The target is a RiboL-PSP-HEPN domain-containing protein.

Target sequence: MDDDIRTSKAILNYILENCIFAYDELCKVNKELVAGMSLGSNADVNHLGALNRMIQDYLIIRVGGLFDRTEYRANGGNDEVVSFEKLFSTHQGYQKIKSEEIIKYIIEQRHNFVAHTNKSHVENNFPITAKICNSNLKEQLVDLQNLLKD

Starting minibinder sequence: MKFILKLKINGEEFIIFLEIEKKGEILHVKLFGKEFEVTKENQDEKLKKVFKKEPYDPLVAANFIQHIIIALSEVLSQD

Structure prediction before any mutation:
């Protein structure tokens, strides 16, 4: 259905716009963290660290969800989940993006976050990170937007 | 460059002192009275080894390591 596909693409683009904004904010937070540390100030690096974790969690969940297969999540309502995997699973450009190191990392982290909630191992508690900001994630998000434009 | 990291984790405050100097693609680090060199490729492994010798809770150590990696990335990006 043309209207259903158009609605799905609008939803995906809205999510992508928010993810791009969040990526830029994460990089700003990381620069502010370094500035706060280098000045020897009482700057509240704990607030910036908490913000880093919140933006990181947002990106992991929302970007990871773009690649979700989705129909196995929950009975009674999850058959309407929108993702790039549902619309573009056989598209070569999509598969290239899905194979990027940062995308694989995010998908893995989202799986670990959901599957291992309250697991005590430190690496799964999502400390702050430089990895997302120091990656080509923004380029991949823009490439996904371009897929929506045909 | 000299850094002071003051973190509050689970209601407890922690402070460490860190010095980083760029020598090309290699970073010279002073931490816990020790001096060592790191590259972008080995910094995570070397920092984990350094923190294993310290009495920090694993969550606290992981947070400090990631703050240090962010600082290393910023110093490395300077010309």
């Amino acid at each position: 259905m043309d209207d259903d596909i158009r609605t799905s693409k609008a939803i995906l683009n809205y999510i992508l716009e928010n993810c791009i904004f969040a990526y830029d904010e994460l990089c700003k937070v990381n620069k502010e963290l370094v500035a706060g540390m280098s000045l020897g100030s009482n700057a509240d690096v704990n607030h910036l660290g908490a913000l880093n974790r919140m933006i990181q969690d947002y990106l992991i969940i929302r970007v990871g969800g773009l690649f979700d297969r989705t129909e196995y999540r929950a009975n009674g309502g999850n058959d309407e989940v929108v993702s790039f995997e549902k619309l573009f699973s056989t598209h070569q450009g999509y598969q290239k993006i899905k194979s990027e190191e940062i995308i694989k990392y995010i998908i893995e982290q989202r799986h670990n976050f959901v599957a291992h909630t309250n697991k005590s191992h430190v690496e799964n508690n999502f400390p702050i990170t430089a990895k997302i900001c120091n990656s080509n994630l923004k380029e991949q998000l823009v490439d996904l937007q371009n897929l929506l434009k045909d | 460059m000299k850094f002071i990291l003051k973190l509050k984790i689970n209601g407890e405050e922690f402070i460490i002192f860190l010095e980083i100097e760029k020598k090309g693609e290699i970073l010279h680090v002073k931490l816990f009275g020790k001096e060592f060199e790191v590259t972008k490729e080995n910094q995570d492994e070397k920092l984990k080894k350094v923190f294993k010798k310290e009495p920090y809770d694993p969550l606290v150590a992981a947070n400090f390591i990631q703050h240090i990696i962010i600082a290393l990335s910023e110093v490395l990006s300077q010309d």

Nothing here is measured: all structures and effects on binding are computational predictions.

## Step 1: Position 4

The binder mutation I to K at position 4 merits a look, because it improves predicted binding. The starting design has no reliable placement on the target, whereas K4, in the binder's first strand, forms a backbone-to-backbone hydrogen bond with target M37. Isoleucine has the same backbone groups, so lysine presumably helps indirectly. This variant becomes the baseline.

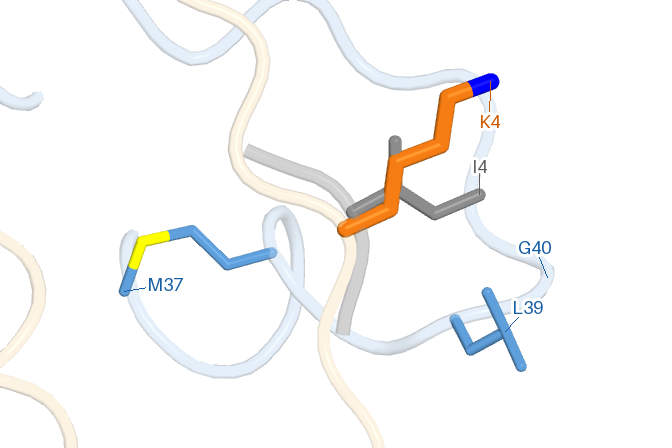
I to K at position 4, with the old side chain gray, the new one orange and target M37, L39 and G40 blue. In every panel, a dashed line is a polar contact in that particular model; the discussion ignores those that don't recur across predictions.

## Step 2: Positions 65 and 74

When I to D at position 65 and E to S at position 74 are modeled, the complex is destabilized. In the baseline's second helix, I65 rests against target F126 and E74 against target V34. The variant cannot be placed reliably, perhaps because shorter, polar side chains cover these hydrophobic residues poorly. Neither mutation is kept.

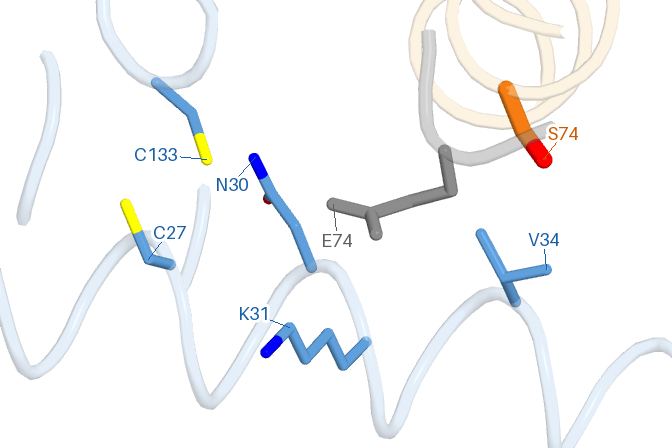
E to S at position 74, with target N30, K31 and V34.

## Step 3: Positions 7 and 44

With L to V at position 7 and D to E at position 44, predicted engagement with the target fades sharply. Binder L7 only grazes target N46, and binder D44 target T129 and K131. Such light contacts do not explain why the variant loses a defined binding mode. The baseline stands.

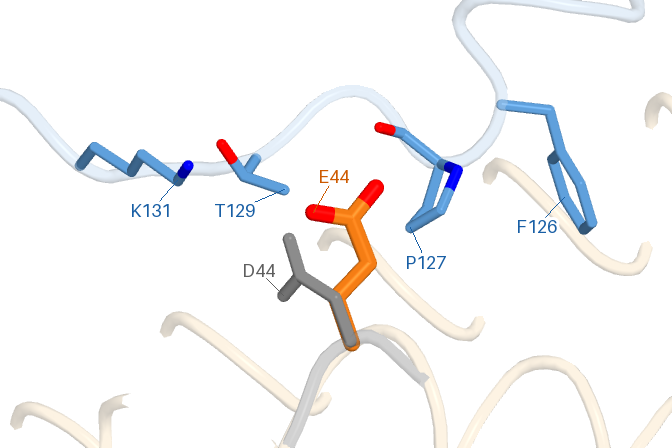
D to E at position 44, overlaid on the baseline pose, with target T129 and K131.

## Step 4: Positions 7 and 74

Pairing L to V at position 7 with E to R at position 74 is notable, because it severely impairs predicted binding. No dependable placement remains. Arginine reverses the charge of a residue lying against target V34, but both large setbacks so far share binder V7, so the cause is unresolved. Both mutations are dropped.

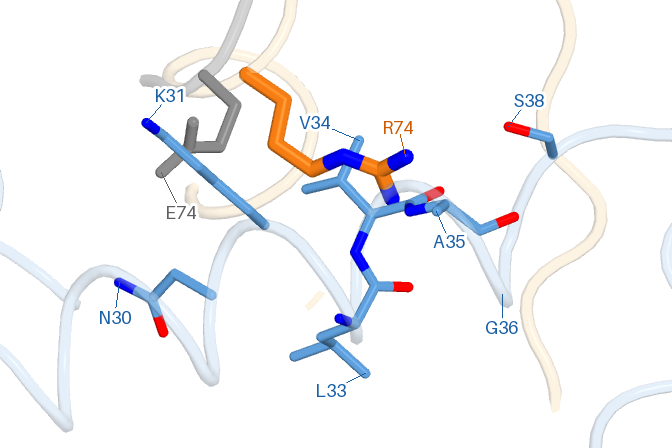
E to R at position 74, overlaid on the baseline pose, with target K31 and V34.

## Step 5: Position 2

When K to I at position 2 is modeled, the complex loses stability. Binder K2 lies against target L39 and pairs with its backbone, while the variant has no clear docking geometry. The greater hydrophobicity of isoleucine is apparently no substitute for lysine's long, flexible chain. K2 stays.

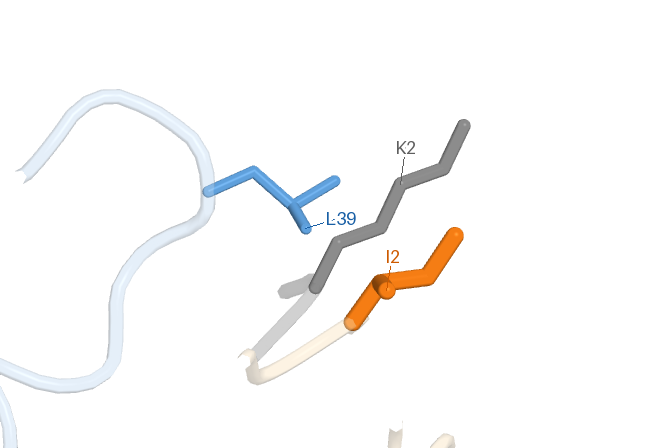
K to I at position 2, with target L39.

## Step 6: Position 40

With K to T at position 40, engagement is expected to weaken. K40, in a binder loop, only brushes target N134, which does not account for the variant's uncertain placement. The baseline is retained.

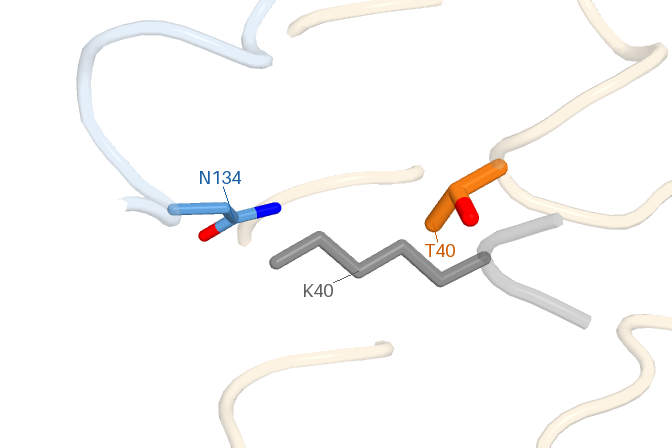
K to T at position 40, with target N134.

## Step 7: Position 63

N to Q at position 63 is informative, because it hardly moves predicted binding. Binder N63 has no persistent partner, and the longer glutamine just reaches target F126, seemingly too lightly to matter. The baseline is unchanged.

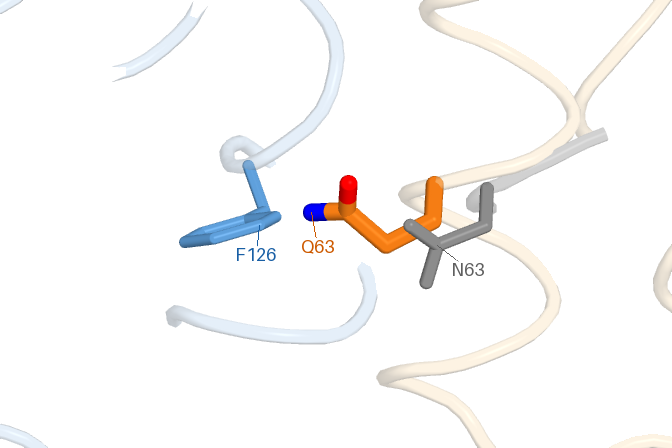
N to Q at position 63, with target F126.

## Step 8: Position 71

When A to V at position 71 is modeled, the complex is stabilized. Both side chains only skim target V34 and M37, but binder F3 now also settles against target S38. The bulkier valine may help seat the first strand beside this largely hydrophobic patch. V71 joins the baseline.

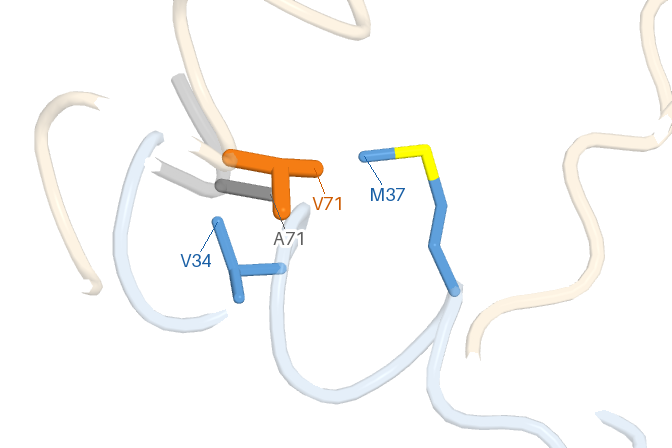
A to V at position 71, with target V34 and M37.

## Step 9: Position 73

With S to N at position 73, predicted engagement remains about steady. The residue trades a hydrogen bond to target N134 for one to the backbone of target A130. Binder E74 also loses its bond to N134, while binder K40 gains one to that residue's backbone. The exchanges appear to cancel, and S73 stays.

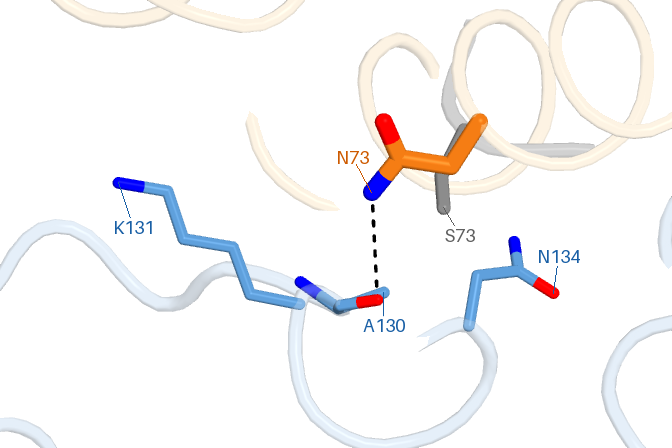
S to N at position 73, with target A130, K131 and N134.

## Step 10: Position 3

F to M at position 3 deserves attention, because it impairs predicted binding. Phenylalanine spans target V34, M37 and S38; methionine misses S38. Binder D44 loses its salt bridge to target K131, and binder E74 its hydrogen bond to target N134. New contacts with target V45, N46 and G49 do not compensate, suggesting that the broad ring helps position the binder. F3 is retained.

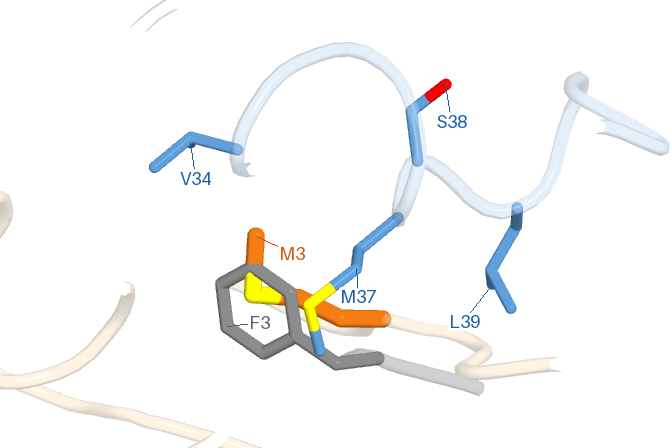
F to M at position 3, with target V34, M37 and S38.

## Step 11: Position 74

When E to Y at position 74 is modeled, the complex is destabilized. Tyrosine still covers target V34 but lacks glutamate's salt bridge to target K31 and hydrogen bond to target N134. Binder H67 and I70 also lose their packing against target L33. Covering V34 seems insufficient, and E74 stays.

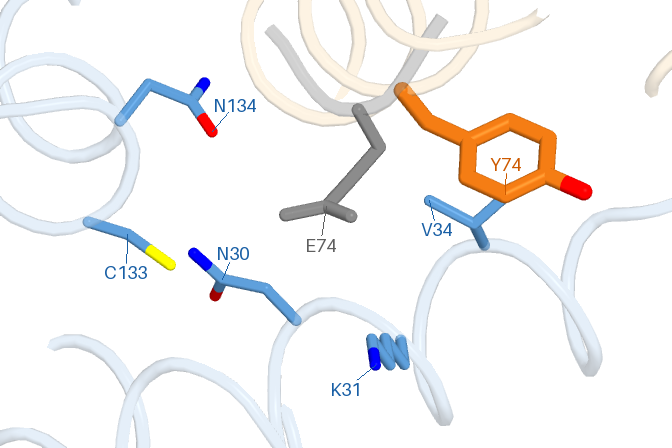
E to Y at position 74, with target K31, V34 and N134.

## Step 12: Position 74

With E to D at position 74, engagement is expected to hold about level. Aspartate preserves the salt bridge to target K31 and the contact with target V34. Binder positions 73 and 74 lose their hydrogen bonds to target N134, and binder F3 its packing against V34. Set beside tyrosine, this suggests that the negative charge matters more than those hydrogen bonds. The baseline keeps E74.

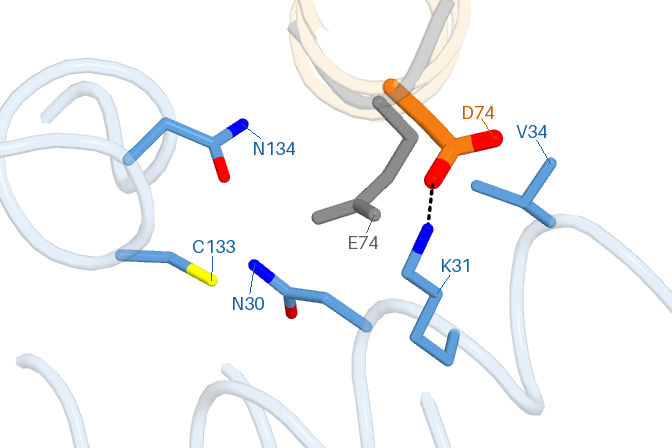
E to D at position 74, with target K31, V34 and N134.

## Step 13: Position 58

P to A at position 58 is of interest, because it leaves predicted binding much the same. Alanine packs against target E123, which proline only grazes, but a methyl group probably gains little beside a charged residue. P58 remains.

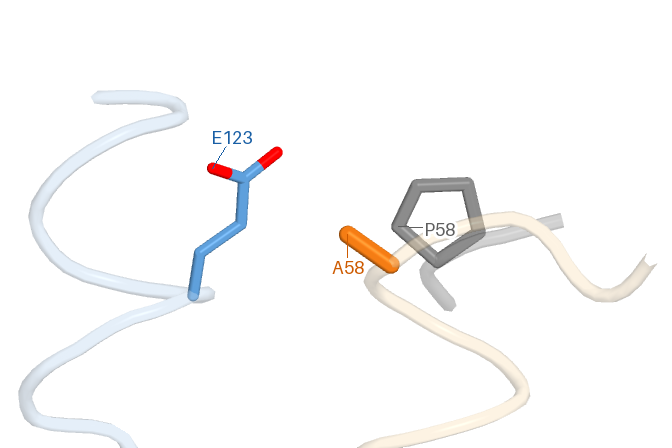
P to A at position 58, with target E123.

## Step 14: Positions 3 and 66

When F to L at position 3 and Q to I at position 66 are modeled, the complex is greatly destabilized, with no reliable arrangement left. Leucine removes the ring lying across target V34, M37 and S38, and isoleucine cannot reproduce glutamine's hydrogen bond to target N52. Either loss could be responsible, and both mutations are discarded.

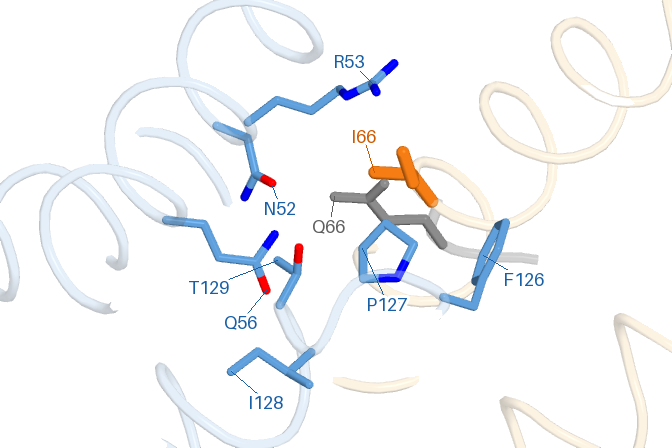
Q to I at position 66, with target N52, R53 and T129.

## Step 15: Positions 63 and 69

With N to Q at position 63 and I to L at position 69, predicted engagement intensifies. Position 63, previously without a partner, brushes target R53, and position 69 trades packing against target T129 for light contact with target I128 and A130. Binder L59 settles against target F126, although the salt bridge from binder D44 to target K131 disappears. Q63 alone is neutral in step 7, which hints at L69 or the combination as the cause. Both enter the baseline.

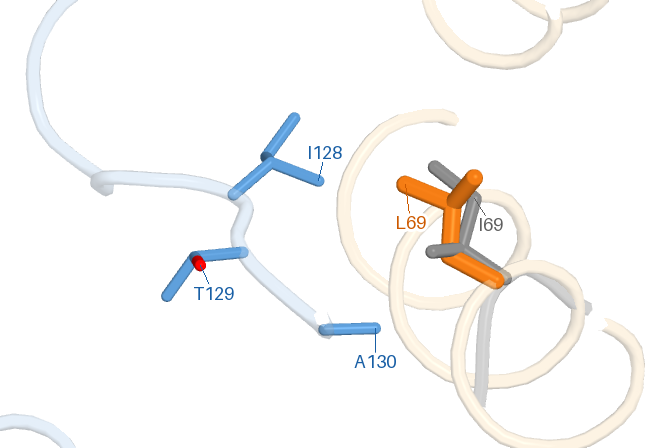
I to L at position 69, with target I128, T129 and A130.

## Step 16: Positions 6 and 59

Combining K to P at position 6 with L to E at position 59 merits a look, because it impairs predicted binding. Lysine grazes target N46, whereas proline rests against target V45; position 59 meets target F126 either way. Proline lacks an amide hydrogen and may disturb the first strand, though this step cannot separate the mutations. The baseline stands.

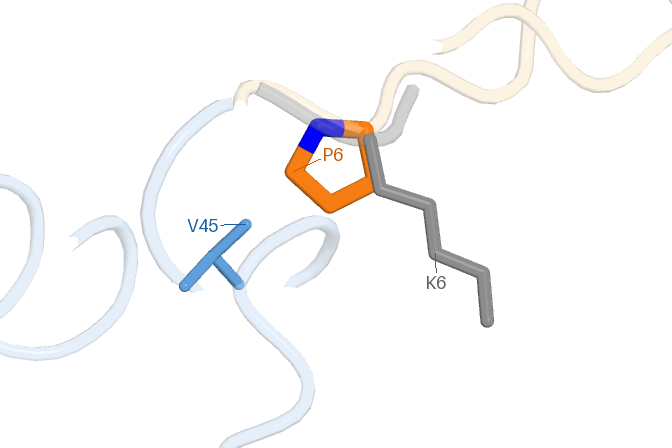
K to P at position 6, with target V45.

## Step 17: Positions 6 and 48

When K to P at position 6 and K to R at position 48 are modeled, the complex is destabilized. Proline again meets target V45, and position 48 newly skims target N124, F126 and I128. Binder F3 and H67 lose their packing against target V34 and L33, respectively. Proline is the common suspect in this step and the last, and neither mutation is kept.

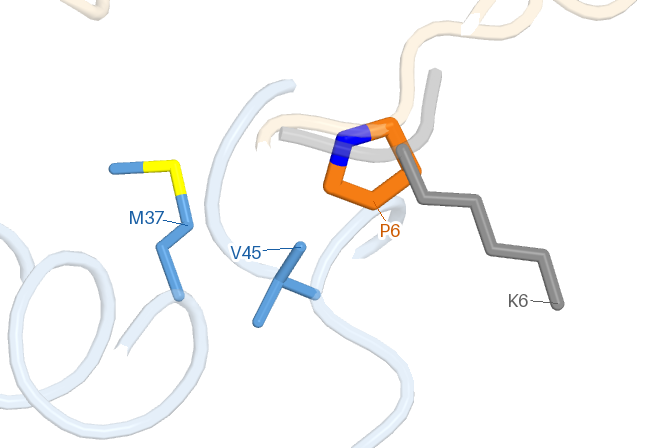
K to P at position 6, with target M37 and V45.

## Step 18: Positions 44 and 59

With D to E at position 44 and L to E at position 59, engagement is expected to strengthen. Position 44 now grazes target I128 as well as K131, and position 59 stays against target F126. The benefit may lie nearby, where binder P58, Q66 and L69 gain packing against target F126, T129 and A130, respectively. Both mutations are carried forward, although each earlier belongs to a losing pair.

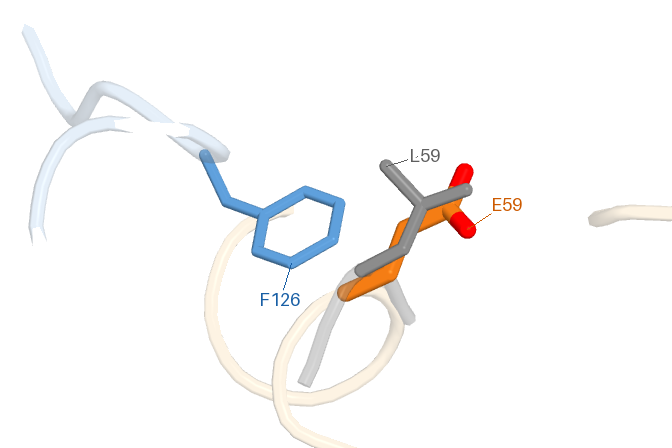
L to E at position 59, with target F126.

## Step 19: Position 59

The reversal E to L at position 59 is instructive, because it impairs predicted binding. Leucine still meets target F126, but binder P58 loses its packing there. Binder Q66 gains a hydrogen bond to target R53 while giving up its packing against target T129 and its bond to that backbone. This isolates a benefit of E59 in this background, perhaps through how the helix sits, and E59 stays.

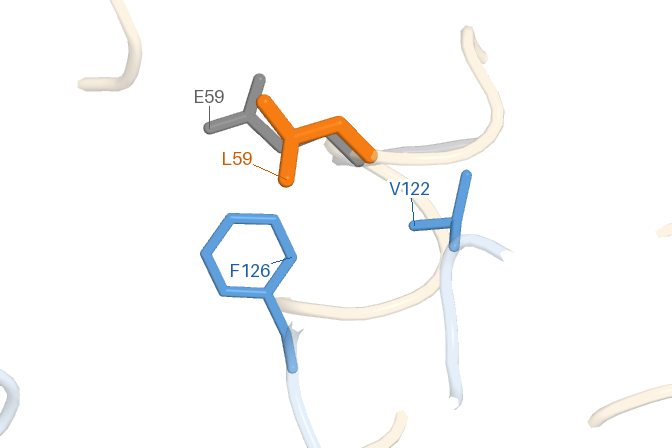
E to L at position 59, with target V122 and F126.

## The resulting design

The best design is the baseline from step 18, carrying K4, E44, E59, Q63, L69 and V71. It has a confidently modeled interface and is predicted to bind far better than the start.

Final sequence: MKFKLKLKINGEEFIIFLEIEKKGEILHVKLFGKEFEVTKENQEEKLKKVFKKEPYDPEVAAQFIQHILIVLSEVLSQD

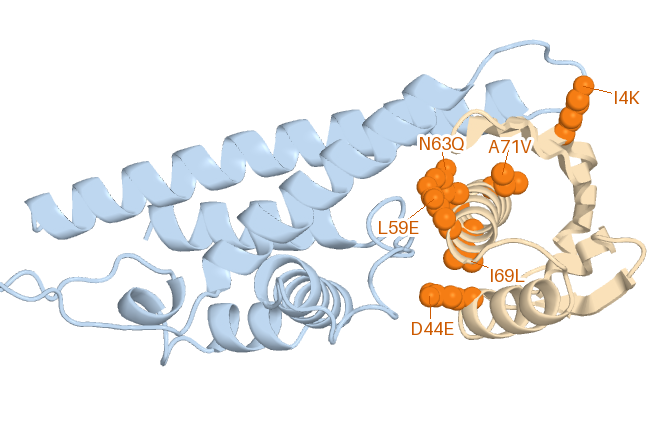
The final complex, with the target pale blue, the binder pale orange and side chains that differ from the start as orange spheres.

The predictions favor a binder that meets this target with a strand and a helix. In the strand, K2 and K4 pair with the backbone of target L39 and M37, and an aromatic F3 covers target M37 and S38. In the helix, P58, E59, A62 and I65 gather around target F126 and I128, while H67 and I70 cover target L33. The helix's polar anchors are Q66, hydrogen-bonded to target N52 and T129, and an acidic residue at position 74 facing target K31. Valine is preferred to alanine at position 71 and glutamate to leucine at position 59, while alanine at 58 and asparagine at 73 are tolerated.

The predictions disfavor isoleucine at binder positions 2 and 4, methionine at 3, threonine at 40 and loss of the negative charge at 74. Proline at 6, valine at 7, leucine at 3, aspartate at 65 and isoleucine at 66 also warrant caution, though each is seen only alongside another mutation.